Engineer: How does a small protein grip a surface where exposed hydrophobic side chains, charges and bare backbone lie side by side? Covering the first is useful, but burying the others without partners has a cost. That is the problem posed by the small subunit of nitrite reductase (NADH) from Geodermatophilaceae, and our starting point is a 65-residue minibinder.

Target: MSAPHLEAAAPTTPGTALGSPATDVAVPGTAPAPAARAHVVGRAEDVPAGEGRAFVAGGVQVAVFRLRDGSLHATQAACPHAGGPLADGQTDPDVLVCPLHLYGFRWSDGTSTGGVGRLTLYPVRETDGLLVVEV

Starting binder: QVTKYDLKIYERGKKELPEKRKRNREFLKKNPELLKGLPPSYAEDPPEYDKIFEEDYQYYKKAVQ

The predicted pose of the binder on its target:
Amino acid sequence: MSAPHLEAAAPTTPGTALGSPATDVAVPGTAPAPAARAHVVGRAEDVPAGEGRAFVAGGVQVAVFRLRDGSLHATQAACPHAGGPLADGQTDPDVLVCPLHLYGFRWSDGTSTGGVGRLTLYPVRETDGLLVVEV
Amino acid sequence: QVTKYDLKIYERGKKELPEKRKRNREFLKKNPELLKGLPPSYAEDPPEYDKIFEEDYQYYKKAVQ
Repeated sequence: MSAPHLEAAAPTTPGTALGSPATDVAVPGTAPAPAARAHVVGRAEDVPAGEGRAFVAGGVQVAVFRLRDGSLHATQAACPHAGGPLADGQTDPDVLVCPLHLYGFRWSDGTSTGGVGRLTLYPVRETDGLLVVEV
Repeated sequence: QVTKYDLKIYERGKKELPEKRKRNREFLKKNPELLKGLPPSYAEDPPEYDKIFEEDYQYYKKAVQ
């Protein structure tokens, strides 16, 4: 056993090597939840700038938003507070606001300003005019 | 925490929400398979949502003043 206090703090197995530097670089994040898969959900033109639309990705109801700066974001379609229709929500560069009770959720990590739960965010990209969401 | 920035987002949303809802519902009418599993608020615009929206707006408006 190399160093007890290192073993307690790090998930690295020493032998590992895995050593700190390679581990820091080679394993982005940790083992994720069941592997997310890419799904084409619709066309980019279905989501006008400043708006959101609901889609289904692999059986998961998602909302995709195009911000006025051209960026894309994807979330769960139902607000975690009371099921409000997030695709109708107001947007700005930092937050999504549910139209039902006006709770905001940060695009950066899904946290809310009102402690009403955390919004699930999904990776989304545009490829050849198509929207691809990973769930 | 409610700020004047939050109120400005609300004011813009209140102006834009009716048309956003209309466009979203027309999109779903053209893609009805998407409605399965979505909350009822995506299928219909229930009047009670407008009431809740207005009540929360008045609360936030007073909190900023």

Analyst: Nothing here has been assayed; the structures and all effects on binding are a model's predictions. Each trial makes one or more swaps in the incumbent, the best binder so far, and is compared with it.

Engineer: The first trial is Y42E, in a binder loop. Is it worse at binding than the incumbent?

Analyst: Yes, it is predicted to be worse. The tyrosine rests against target A54, A77, P85 and A87 and hydrogen-bonds to the backbone of A77, L86 and A87. Glutamate keeps only the P85 contact, and several polar links from the binder's first helix also go. A short, charged side chain seems a poor substitute for a ring that covers nonpolar surface while its hydroxyl reaches backbone.

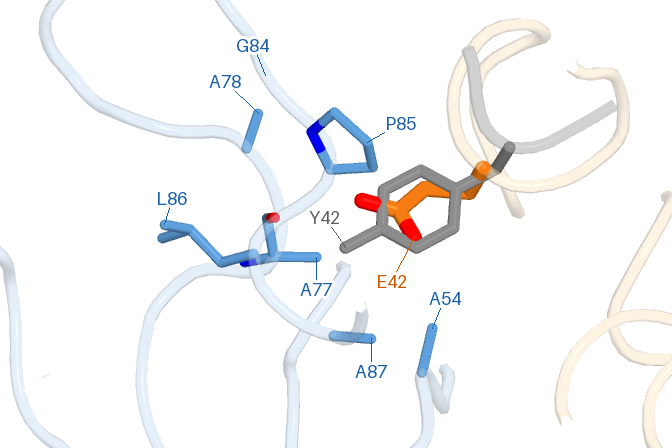
Y42E beside target A54, A77, P85, L86 and A87, with the old side chain gray, the new one orange and target residues blue. Each close-up shows one of several predicted models, with close polar atoms joined by dashes; only those that persist from model to model count as bonds in the text.

Engineer: How should L38K with F53M rank against the incumbent?

Analyst: Far below it in predicted binding. Binder L38, in the loop, lies against target A54 and Q61, while binder F53, in the third helix, meets target L102. The variant has no reliable docked arrangement, so there are no new contacts to read. Putting a charge where leucine sat could be costly, but the swaps are not separated.

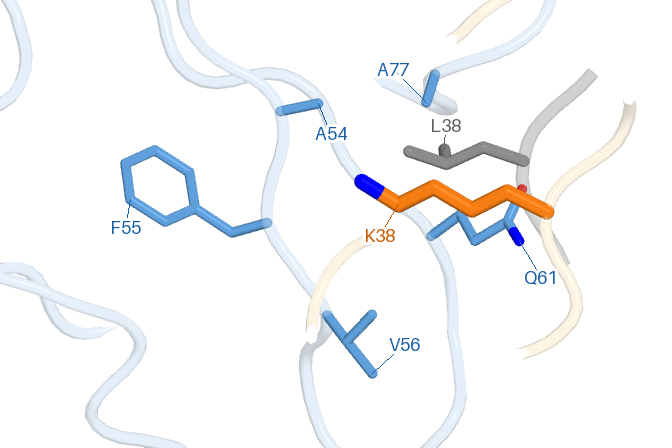
L38K near target A54, F55, V56 and Q61.

Engineer: Would you keep or drop Y5L with R23G, both in the first helix?

Analyst: Either way; predicted binding hardly shifts, so the incumbent stays. Leucine loses the tyrosine's hydrogen bond to target D92. Glycine gives up the arginine's salt bridge with target E51, but also removes a positive charge near target R53. Those effects may offset each other, or these links may be worth little.

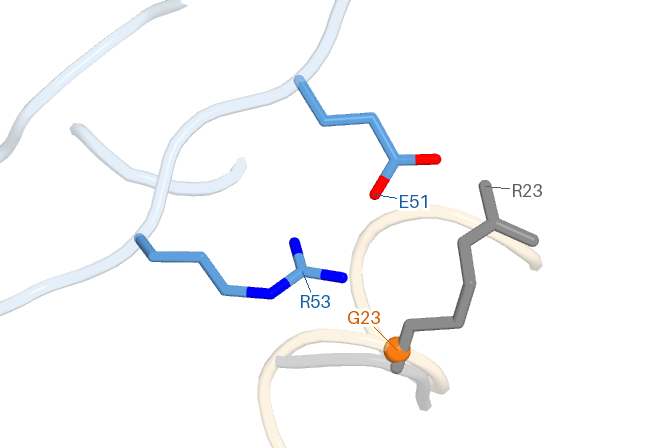
R23G beside target E51 and R53.

Engineer: Is F53I on its own a favourable change?

Analyst: It is predicted to be neutral. Phenylalanine touches target L102, whereas isoleucine settles against target P99. One nonpolar contact replaces another, which suggests that this position does not need an aromatic ring.

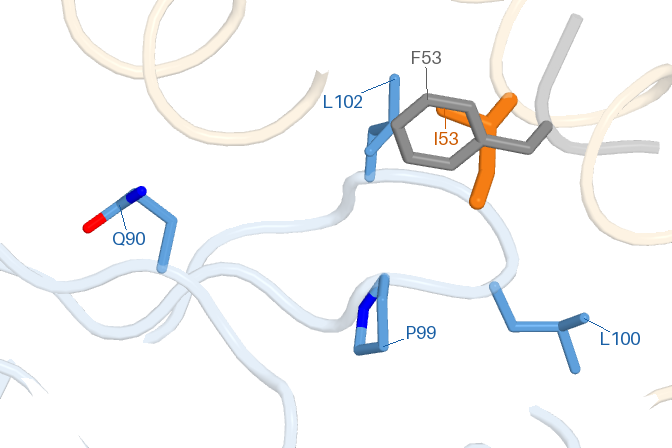
F53I among target Q90, P99, L100 and L102.

Engineer: Does K36G, in the second helix, bind worse than the incumbent?

Analyst: No, it is equivalent in the model. Lysine only brushes target Q61, and with glycine the binder's backbone hydrogen-bonds to that residue. The side chain apparently contributes little, and the new bond brings no clear gain.

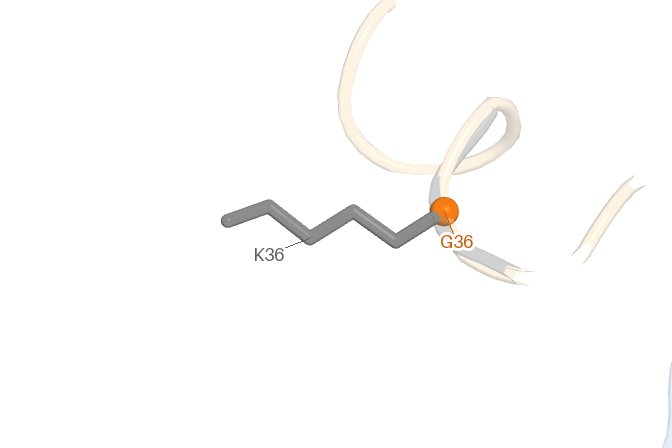
K36G, with no target residue close enough to be drawn.

Engineer: Where does R25E with Y60F rank?

Analyst: Level with the incumbent, by prediction. Reversing the charge at binder position 25 removes a salt bridge with target D88. In the third helix, Y60 has no lasting contact, but phenylalanine reaches target L102; binder R12 also gains a hydrogen bond to target Q90. The bridge is either dispensable or compensated.

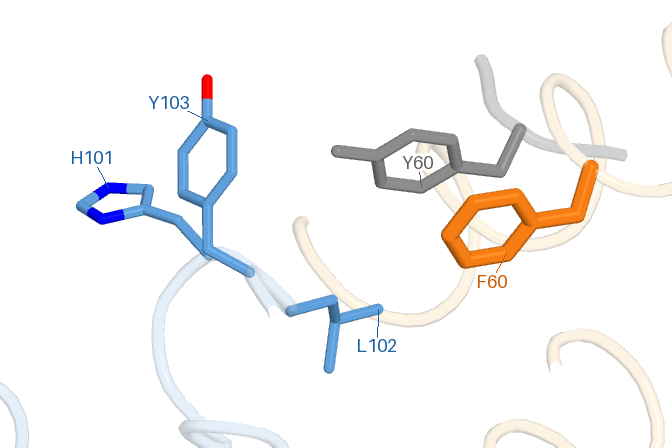
Y60F near target H101, L102 and Y103.

Engineer: Keep or drop Q1F with K36P?

Analyst: Either way; expected binding is about the same. At the binder's tip, phenylalanine finds target Y103, where glutamine had no steady partner. Proline grazes target Q61 much as lysine did. An extra contact at a chain end may be too mobile to pay off.

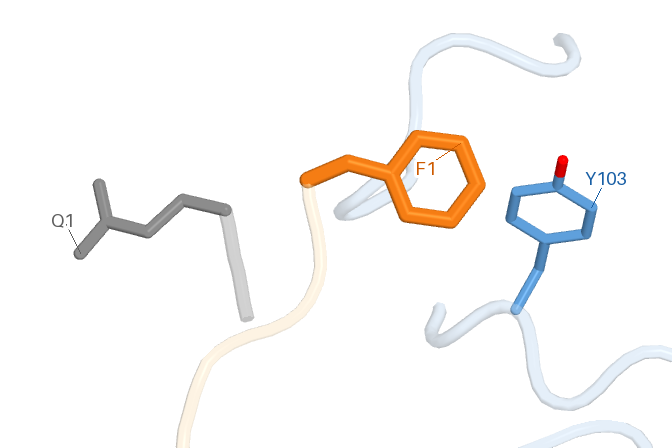
Q1F beside target Y103.

Engineer: Is Y42A with I52H favourable?

Analyst: No, the prediction is unfavourable. Alanine retains none of the tyrosine's contacts or backbone hydrogen bonds. In the third helix, histidine only skims target L100 and H101, where isoleucine sat snugly. Either swap could contribute, although the result agrees with Y42E in suggesting that the tyrosine matters.

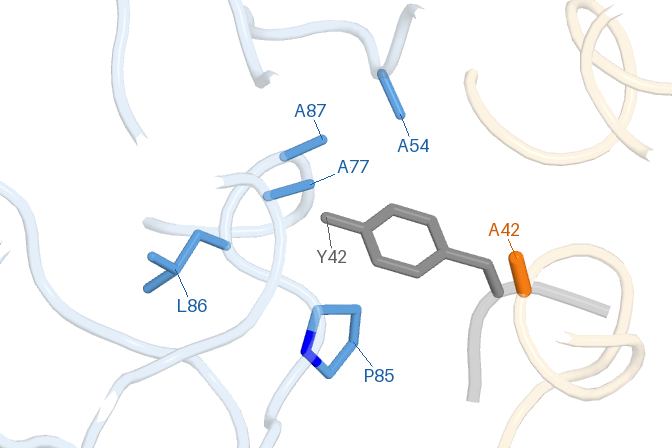
Y42A with target A54, A77, P85, L86 and A87.

Engineer: Is I52F worse than the incumbent?

Analyst: No, it is computed to be equivalent. Phenylalanine trades the isoleucine's fit against target L100 and H101 for a glancing touch on L100, while binder P39 picks up target G83. Close packing at position 52 therefore looks optional, at least when the residue stays hydrophobic.

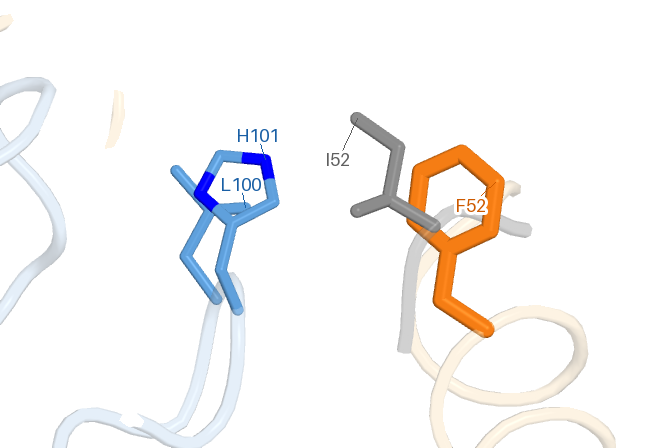
I52F beside target L100 and H101.

Engineer: How should R21L with P39K rank?

Analyst: Below the incumbent in the prediction. Leucine still meets target D88 from the first helix, and lysine still meets target A78 from the loop. The losses are elsewhere: binder K20 and N24 no longer bond to the backbone of target G50 and G52, respectively, and binder L17 leaves target P99. Losing the proline's rigidity might shift the binder, but neither swap is isolated.

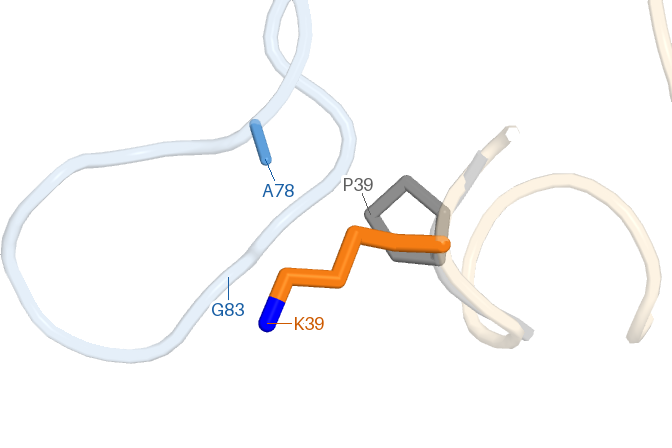
P39K near target A78 and G83.

Engineer: Would you keep L17N with R21K?

Analyst: Either way; modelled binding doesn't move. Leucine's contact with target P99 gives way to light touches by asparagine on target D88, Q90 and P99. Lysine preserves both the arginine's charge and its contact with D88. This stretch of the first helix seems to tolerate a smaller, polar residue at 17.

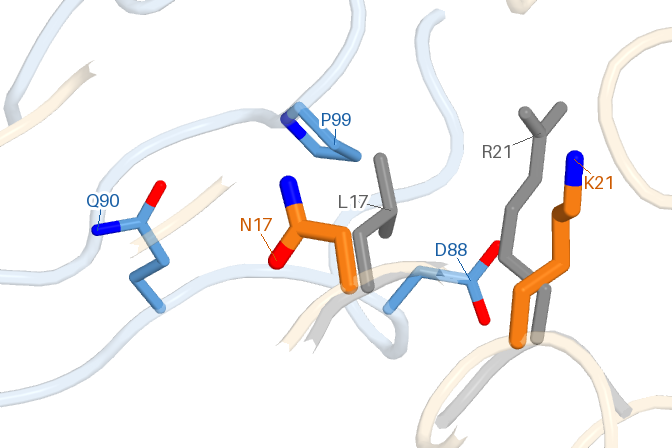
L17N and R21K near target D88, Q90 and P99.

Engineer: Is R21Y with P40K a favourable change?

Analyst: Yes, it is predicted to be favourable, and the pair becomes the incumbent. Tyrosine touches target D88 more lightly than arginine did, and loop position 40 has no steady contact as either proline or lysine. Nearby, binder L17 gains target G89 and Q90, and binder R23 no longer crowds the like charge of target R53, though some other contacts lapse. The binder may sit better overall, but the swapped residues' own contacts don't explain the gain, and neither can claim it alone.

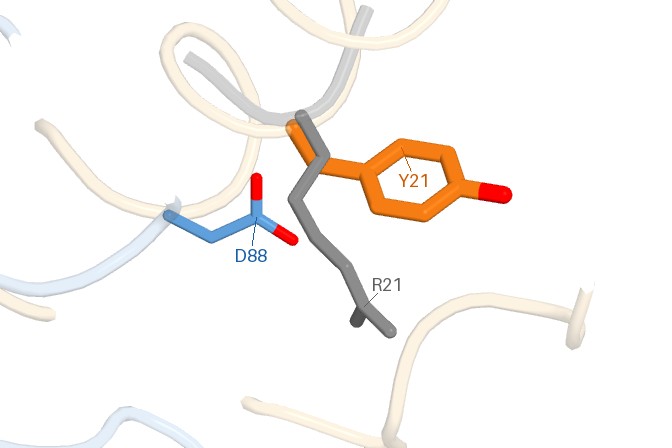
R21Y beside target D88.

Engineer: On that background, is S41V worse than the incumbent?

Analyst: No, it is predicted to bind better, and it is carried forward. In the incumbent's loop, serine touches target P85 and hydrogen-bonds to the backbone of target G83. Valine gives up the bond but stays against P85, and binder N24 gains contact with target R53. Plausibly a branched nonpolar side chain suits the proline ring better, and the lost bond was worth little because water can supply one too.

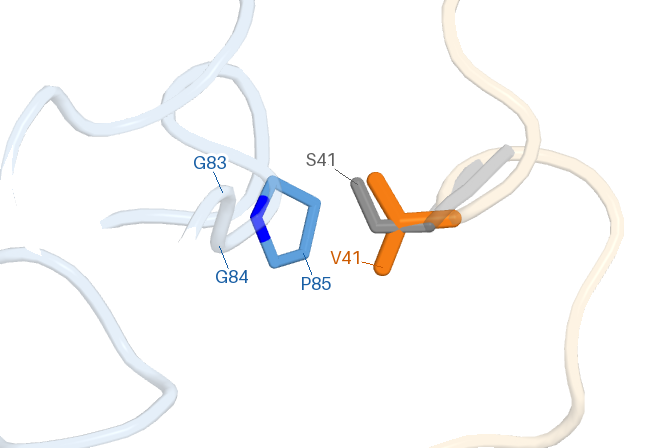
S41V with target G83, G84 and P85.

Engineer: Where does Y10I, in the first helix, rank?

Analyst: Below the incumbent in predicted binding. The tyrosine touches target L102 in the starting design but has no steady partner in the incumbent, and isoleucine merely brushes target Q90. The contacts don't account for the decline. The ring may support the binder's own fold, or the branched isoleucine may suit the helix less well.

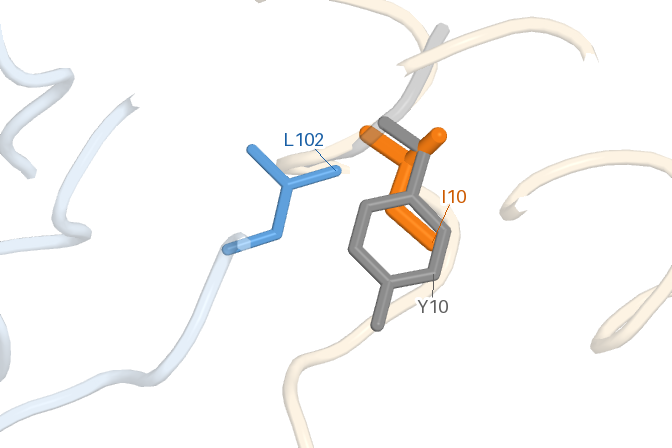
Y10I near target L102.

Engineer: Keep or drop N24E, in the same helix?

Analyst: Drop it; predicted binding suffers badly. Asparagine hydrogen-bonds to the backbone of target G52 and A87, and also to target R53 and D88. Glutamate forms a salt bridge with R53 but loses those hydrogen bonds and brings a negative charge close to D88. An amide can both donate and accept hydrogen bonds, whereas a carboxylate only accepts, which probably explains why the bridge is such poor compensation.

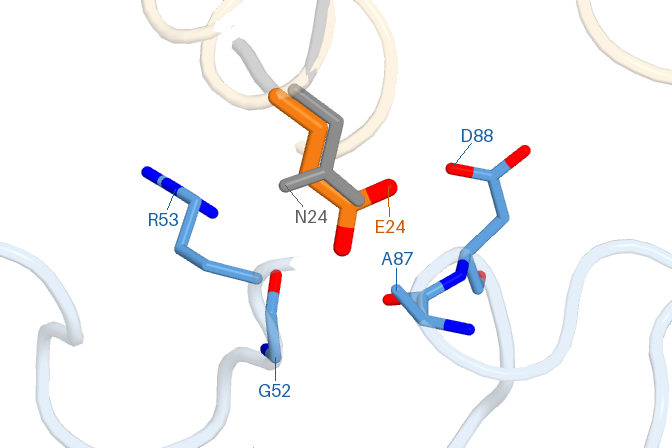
N24E among target G52, R53, A87 and D88.

Engineer: Is F27Q with G37K favourable?

Analyst: No, it is strongly unfavourable in the model. Binder F27, in the first helix, lies against target D46, R53 and F55. Glutamine stays against R53 and hydrogen-bonds to it and to the D46 backbone, but loses F55. At position 37, in the second helix, the backbone bond to target Q61 survives the change to lysine. That casts suspicion on the lost ring, though this pair cannot settle it.

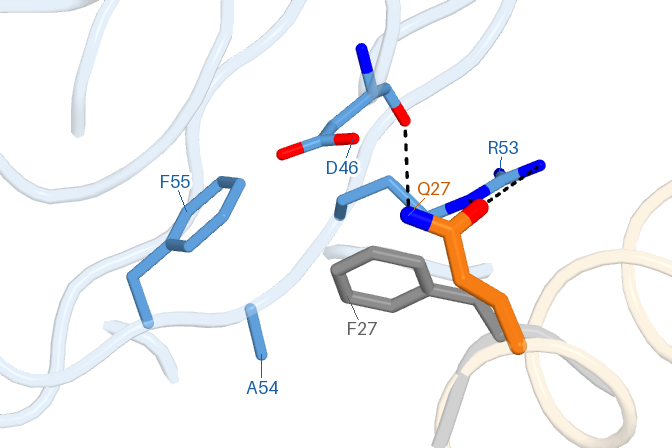
The F27Q swap of the pair, with target D46, R53, A54 and F55.

Engineer: Is F27Q alone worse than the incumbent?

Analyst: Yes, it is predicted to be far worse, so G37K is not needed for the damage. Glutamine again makes its hydrogen bonds and loses target F55. Binder N24 also loses its bond to target R53, and binder I52 leaves target L100 and L102. A flat ring against both an arginine and another aromatic appears to give a fit that the added hydrogen bonds cannot replace.

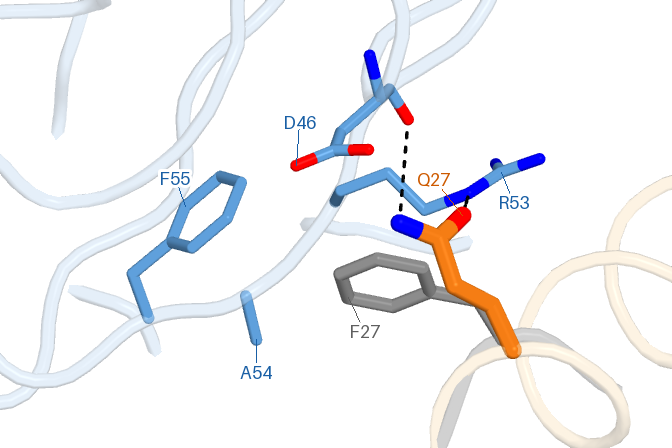
F27Q alone, with target D46, R53, A54 and F55.

Engineer: Which design comes out best overall?

Analyst: The one carrying R21Y, P40K and S41V. It is predicted to bind far better than the start, with a confidently modelled interface.

Final binder: QVTKYDLKIYERGKKELPEKYKRNREFLKKNPELLKGLPKVYAEDPPEYDKIFEEDYQYYKKAVQ

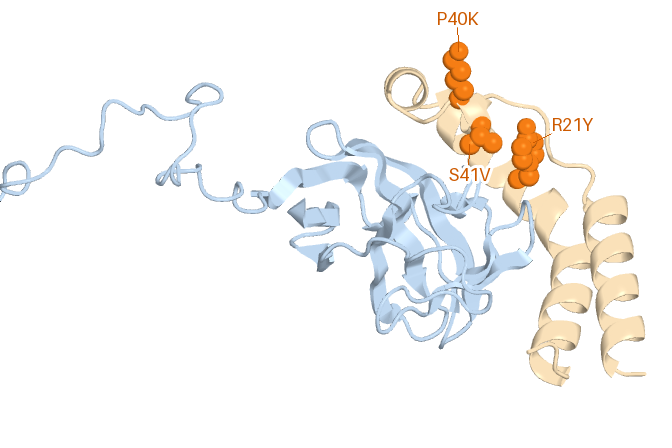
The final complex, with the target pale blue, the binder pale orange and the side chains that differ from the start as orange spheres.

Engineer: What does this target want from a binder?

Analyst: The predictions favour an aromatic ring at binder position 27 against target R53 and F55, a neutral amide at 24 bonding to the backbone of target G52 and A87, and a tyrosine at 42 that covers nonpolar surface while bonding to target A77, L86 and A87. Beside it, they prefer valine to serine at 41, against target P85. They also favour retaining binder Y10, and Y21 with K40 as a pair, for reasons the contacts leave unclear. Keeping binder L38 and P39 is prudent, although each is changed only alongside another swap.

The third helix's contacts around target L100 and L102 tolerate other hydrophobic residues, and the salt bridges from binder 23 and 25 appear negotiable. What the predictions discourage is an acid at 24 or 42, and giving up the ring at 27 for a polar side chain, even one that makes new hydrogen bonds.